Mutating a nanobody against a DUF2442 domain-containing protein

Target, a DUF2442 domain-containing protein from Actinomycetota: MEMQHVYLPDSWVLAVETDATRVCFVLEAVLTPEHPRYYSPPKSGEQYAYARMRWCLRGEVHWNDGPNLDRPATDATGGVDFGNIYAWFEESGVDHIEGEWGAVTVRNALHSVEYLDPPR

Starting nanobody, numbered sequentially along its chain: QVQLQESGGGLVQAGGSLRLSCAASRSDIRFYVMNWYRQPPGMQRELVATIAPIATTIYADSVKGRFTISRDRARNTVYLQMNSLKPEDTGVYYCNARGAFPPYADENNYWGQGTQVTVSS

Backbone model:
Amino acid sequence: MEMQHVYLPDSWVLAVETDATRVCFVLEAVLTPEHPRYYSPPKSGEQYAYARMRWCLRGEVHWNDGPNLDRPATDATGGVDFGNIYAWFEESGVDHIEGEWGAVTVRNALHSVEYLDPPR
Amino acid sequence: QVQLQESGGGLVQAGGSLRLSCAASRSDIRFYVMNWYRQPPGMQRELVATIAPIATTIYADSVKGRFTISRDRARNTVYLQMNSLKPEDTGVYYCNARGAFPPYADENNYWGQGTQVTVSS
Repeated sequence: MEMQHVYLPDSWVLAVETDATRVCFVLEAVLTPEHPRYYSPPKSGEQYAYARMRWCLRGEVHWNDGPNLDRPATDATGGVDFGNIYAWFEESGVDHIEGEWGAVTVRNALHSVEYLDPPR
Repeated sequence: QVQLQESGGGLVQAGGSLRLSCAASRSDIRFYVMNWYRQPPGMQRELVATIAPIATTIYADSVKGRFTISRDRARNTVYLQMNSLKPEDTGVYYCNARGAFPPYADENNYWGQGTQVTVSS
């Protein structure tokens, strides 16, 4: 499973793209060493290995809260994010995903990951 | 490792109410998806209610509108308020803490000892 080696608690949600049949998270994803795209972080600067990706769940989408996308955070370079994912769990064929941006479910989800940068 | 202790079970007449408590120690419950399960006599354990770290609550259809899951972060405790109890609600009720992400859910799956709820007609 492609998301198995992504450390979601410290990954940044750069965008949420959603309609009735999908929700996609554009992520600055923190990789664990087991990830196929992992690289040794530089000694100074970044603490983690990262990959930009679009993680999509396609199925029957329902928002229990949000999406709360009106007030993004902005870093010192003008970059925008919507915080992190705080939980992802499955119950009875439903994926439940929550974060500062809201709480969403996807029934019978098909998952996909598209990498947005070439491998390093 | 989380340790979980249920309390608040007992004997109650149909139509009555009980509030179950699940006190957690050794870890903060904000890092877990917290569940109540029940095991009716002679049956398999079944999910009753779920509360996730931020906002999500989930209820079994059989208890929806009658049961409410909640938490008190200061007391590191999860509650199950059970109203309009029916004899079918009889069983051992278990508190469960599960990791909030699939890679860690199986390794971080903790159960309490259970508390008996008996609803008489």

All structures and effects reported here come from computational prediction, and none was measured.

1. P103N, in CDR3 of the starting nanobody, was predicted to boost binding. Proline had only rested against target Q4, whereas asparagine made a hydrogen bond to that residue's backbone. A small polar side chain probably suited the exposed backbone of this loop. This design became the reference.

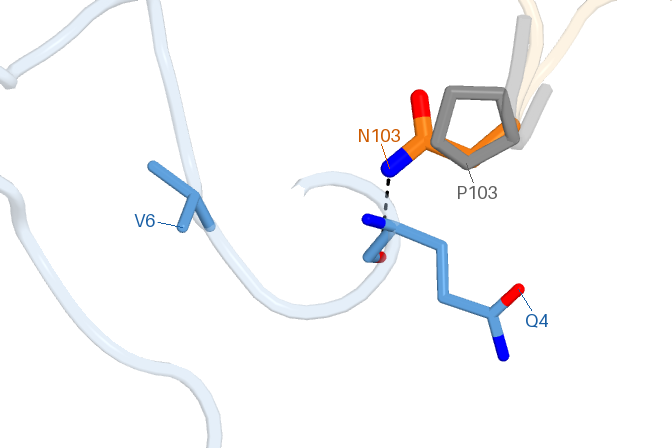
Close-up of P103N near target Q4 and V6, with the old side chain gray, the new one orange and target residues blue. In every panel, a dashed line is a polar contact in that particular model; some don't hold up in repeat predictions, and the text doesn't count them.

2. A52N, in CDR2, was predicted to diminish binding sharply. Alanine had lain against the ring of target F89, a spot that may have had no room for a larger, polar group. The mutant could not be placed reliably on the target, so this explanation remained tentative. The reference kept alanine.

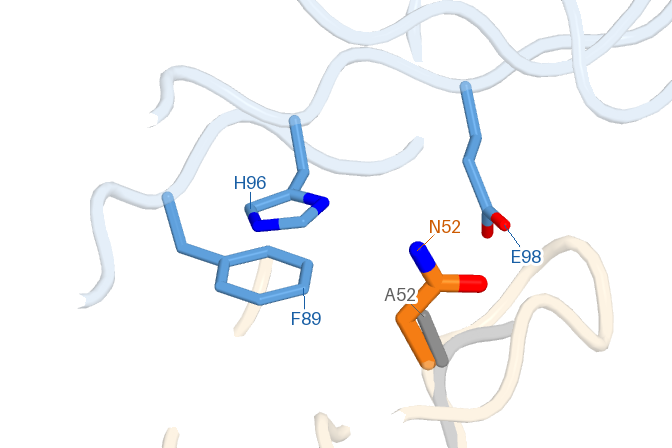
A52N laid onto the earlier design's pose, with target F89, H96 and E98.

3. With P102K in CDR3, the prediction was a boost in binding. Proline had touched only target W88. Lysine lay along target W88 and F89, formed salt bridges with target E90 and D95, and hydrogen-bonded backbone to backbone with W88, plausibly using the NH that proline lacks. Nearby, binder R98 gained a salt bridge with target E91, and binder N103 bonded to the backbone of target M3 and V6. The mutation was carried forward.

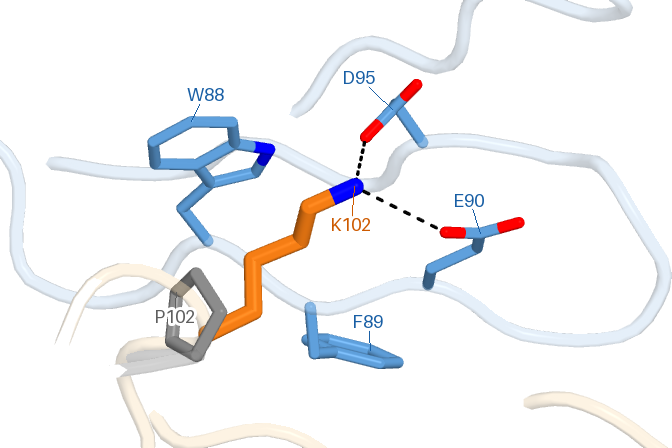
P102K beside target W88, F89, E90 and D95.

4. The CDR3 pair A100M/F101V was predicted to diminish binding. Methionine kept the backbone bond to target W88 but lost alanine's contact with target A87. Phenylalanine had spanned target L8, P9, I85, Y86 and A87, while valine reached only L8 and P9. Poorer packing was a likely cause, though the cost could not be divided between the mutations. Neither was kept.

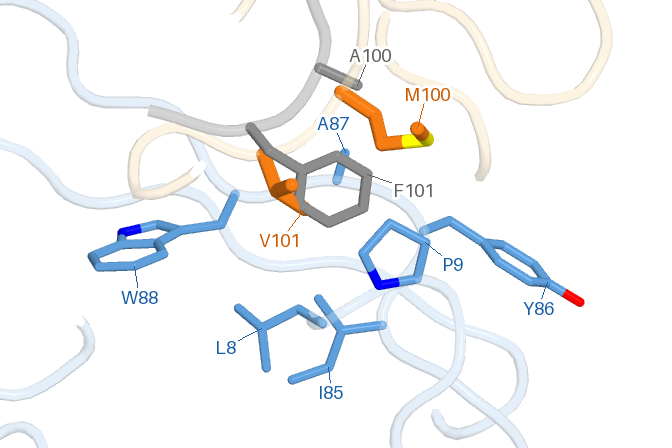
A100M/F101V with target L8, P9 and I85 through W88.

5. K102H diminished predicted binding. Histidine preserved the backbone bond to target W88 and the packing on target W88 and F89, and even added a hydrogen bond to W88. However, the salt bridges to target E90 and D95 disappeared, suggesting that a shorter, mostly neutral side chain served this acidic patch less well. Lysine stayed.

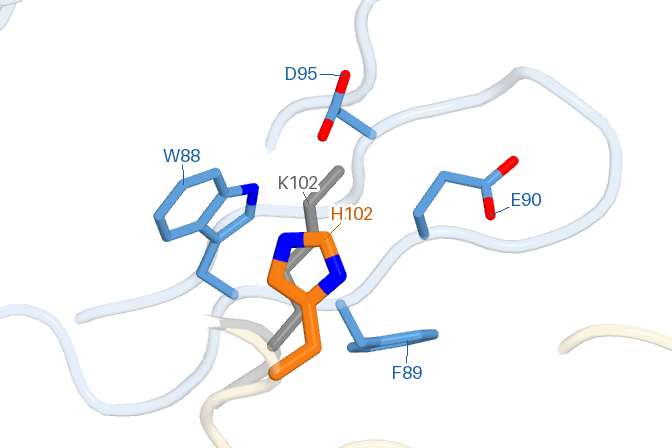
K102H with target W88, F89, E90 and D95.

6. A100T was predicted to boost binding. Like alanine, threonine sat against target A87 and paired its backbone with target W88, but it also hydrogen-bonded to the backbone of target Y86. Its hydroxyl apparently supplied a polar contact with little extra bulk. Binder T56 also gained a hydrogen bond to target N64. This design became the reference.

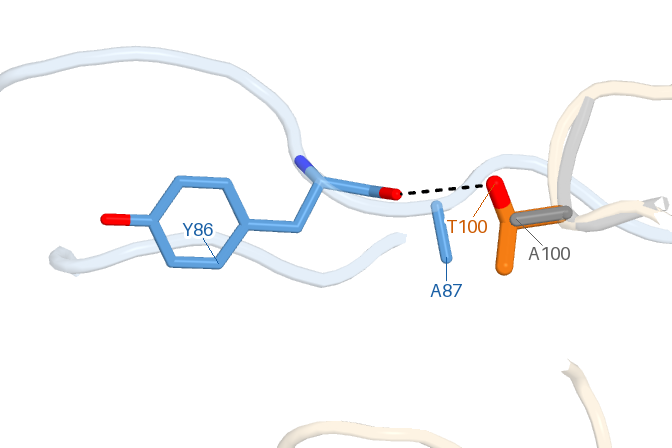
A100T next to target Y86 and A87.

7. For I54M, in CDR2, binding was predicted to diminish. Both side chains packed against target Y86, E98 and G99, with the same backbone bond to E98, so the local contacts did not explain the result. Elsewhere, binder T56 lost its bond to target N64 and binder T100 its bond to target Y86, perhaps because the longer methionine shifted the fit. The reference was unchanged.

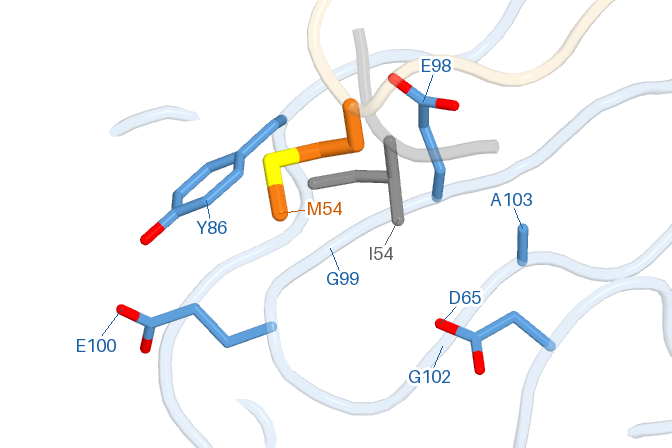
I54M among target residues including Y86, E98 and G99.

8. T56W/T100N, spanning CDR2 and CDR3, was predicted to diminish binding greatly. Tryptophan spread across target N64, F89, H96 and A103 through T105. It still hydrogen-bonded to target E98, but threonine's backbone bond to E98 and its bond to target N64 were gone. Asparagine at binder position 100 reproduced the earlier contacts. That cast suspicion on the bulky tryptophan without isolating its effect, and both mutations were dropped.

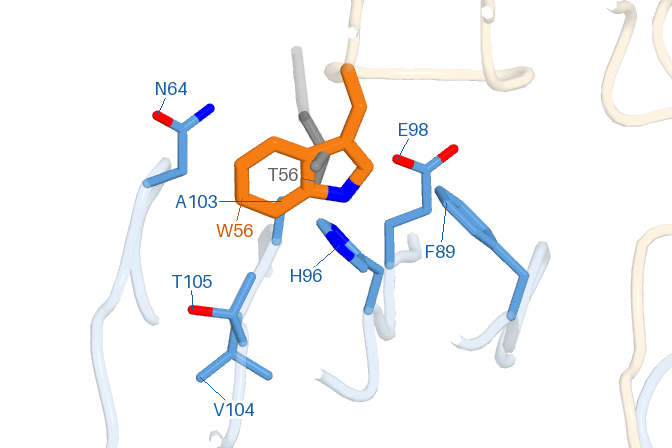
T56W with target N64, F89, H96, E98 and A103 through T105.

9. T56I/Y104R, again in CDR2 and CDR3, diminished binding in the prediction. Isoleucine kept the backbone bond to target E98 and added packing but, having no hydroxyl, lost the side-chain bonds to target N64 and E98. Tyrosine had lain on target Y7 and P9 and bonded to the backbone of target L8, whereas arginine touched only Y7. Either mutation could have been responsible, and neither was retained.

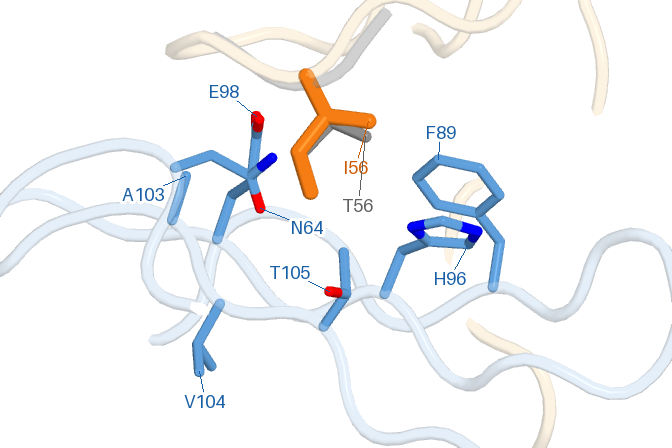
T56I among target residues including N64, H96, E98 and A103.

10. I54T was predicted to diminish binding severely. Isoleucine had provided a nonpolar surface against target Y86, E98 and G99, which a smaller, hydroxyl-bearing side chain may have been unable to replace. No dependable bound structure emerged to check that idea. The reference kept isoleucine.

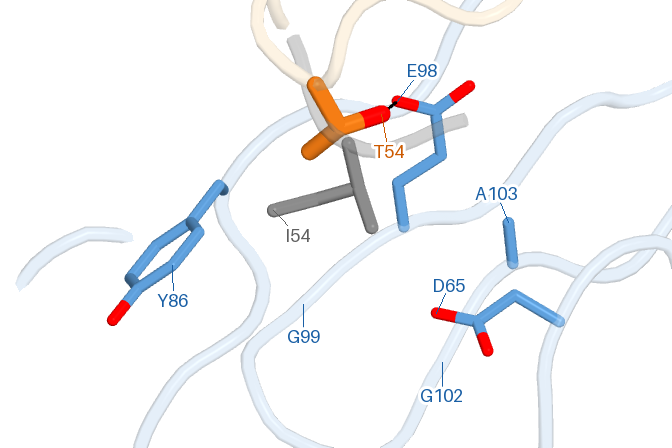
I54T with target residues including Y86, E98 and G99.

11. F101S brought a steep drop in predicted binding. Where the ring had joined target L8 and P9 to the I85–A87 stretch, serine merely grazed target L8, P9 and W88. Binder R98 also lost its salt bridge with target E91, and framework residue L47 lost contact with the same glutamate. Removing a hydrophobic anchor seemed to loosen the wider interface, and the mutation was discarded.

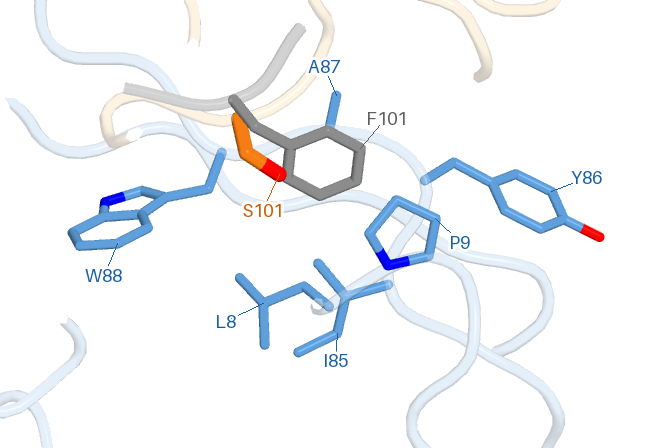
F101S with target L8, P9 and I85 through W88.

12. T100M was predicted to diminish binding. Methionine maintained the contact with target A87 and the backbone pairing with target W88, but not the hydrogen bond to target Y86. As with the earlier alanine, this suggested that threonine's hydroxyl was useful here. Threonine remained.

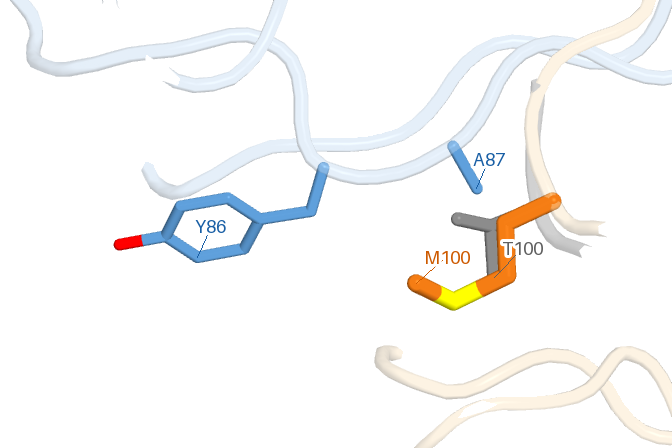
T100M beside target Y86 and A87.

13. Together, T100I/K102W were predicted to diminish binding by a wide margin. Isoleucine gave up the hydrogen bond to target Y86. Tryptophan still packed on target W88, F89 and E90 and reached target M1, but could not form lysine's salt bridges with target E90 and D95. Both losses echoed earlier single mutations, although their shares here were unknown. The reference stood.

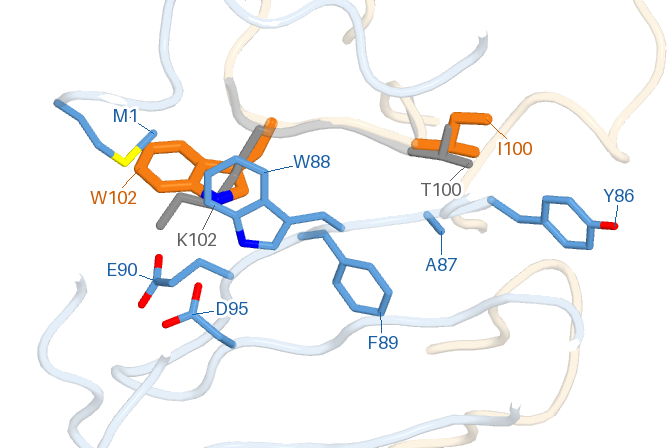
T100I/K102W with target M1, Y86 through E90, and D95.

14. With F101T, binding was predicted to diminish markedly. Threonine touched target L8, P9 and W88 but lost the ring's contacts with target I85, Y86 and A87. Binder T56 also let go of target N64 and H96. Like valine and serine, threonine was probably too short to span this hydrophobic surface, so phenylalanine stayed.

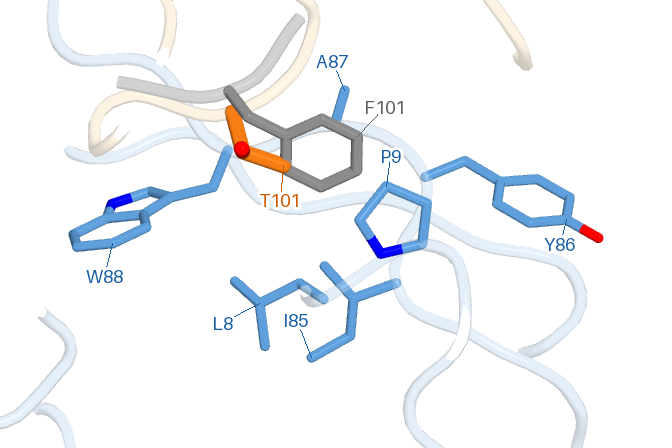
F101T with target L8, P9 and I85 through W88.

15. N103R was predicted to diminish binding. Asparagine had bonded to the backbone of target M3 and V6 while resting on target W88. Arginine exchanged all of this for a bond to the backbone of target Q4. The compact amide apparently fitted the target's N-terminal loop better, and it was kept.

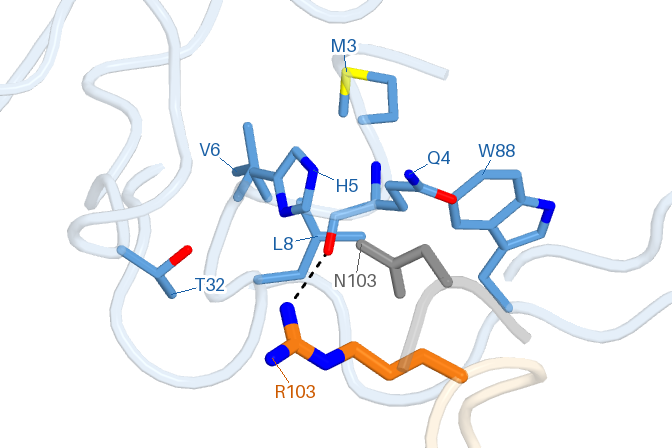
N103R among target residues including M3, Q4, V6 and W88.

16. I54V/Y104I, in CDR2 and CDR3, was predicted to boost binding. Valine preserved the packing on target Y86, E98 and G99 and the backbone bond to E98. Isoleucine still lay on target Y7 and P9, though tyrosine's bond to target L8 was lost. The contacts offered no clear reason for the gain, and neither mutation could be credited alone. This design became the reference.

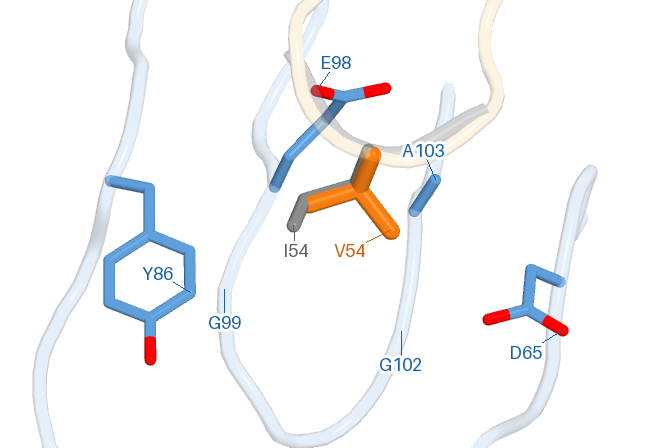
I54V with target residues including Y86, E98 and G99.

The best design overall carried I54V/A100T/P102K/P103N/Y104I. It had a confidently modelled interface and was predicted to bind far better than the starting nanobody.

Final sequence: QVQLQESGGGLVQAGGSLRLSCAASRSDIRFYVMNWYRQPPGMQRELVATIAPVATTIYADSVKGRFTISRDRARNTVYLQMNSLKPEDTGVYYCNARGTFKNIADENNYWGQGTQVTVSS

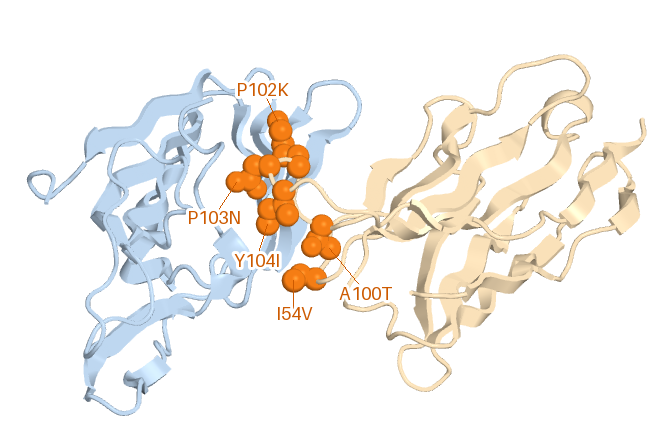
The whole final complex, with the target pale blue, the binder pale orange and side chains that differ from the start as orange spheres.

The predictions favored a CDR3 whose backbone paired with target W88 at binder positions 100 and 102. They preferred a large aromatic residue at binder 101, spanning target L8, P9 and I85–A87, and lysine at binder 102, reaching the acidic target E90 and D95. Binder R98 added a salt bridge to target E91. Small polar residues suited the flanks, with asparagine at binder 103 bonding to the target's N-terminal backbone and threonine at 100, although the latter's bond to target Y86 was not evident in the final model. Binder 104 accommodated a hydrophobic side chain against target Y7 and P9.

In CDR2, the favored residues were alanine at 52 against target F89, a nonpolar, beta-branched valine or isoleucine at 54 against target Y86, and threonine at 56, bonding to target N64 and E98. The predictions argued against shrinking binder 101, removing the charge at 102, placing long side chains at 54, 100 or 103, and making 52 or 54 polar. Bulkier hydrophobic residues at 56 also looked unfavorable, though they were tried only alongside other mutations.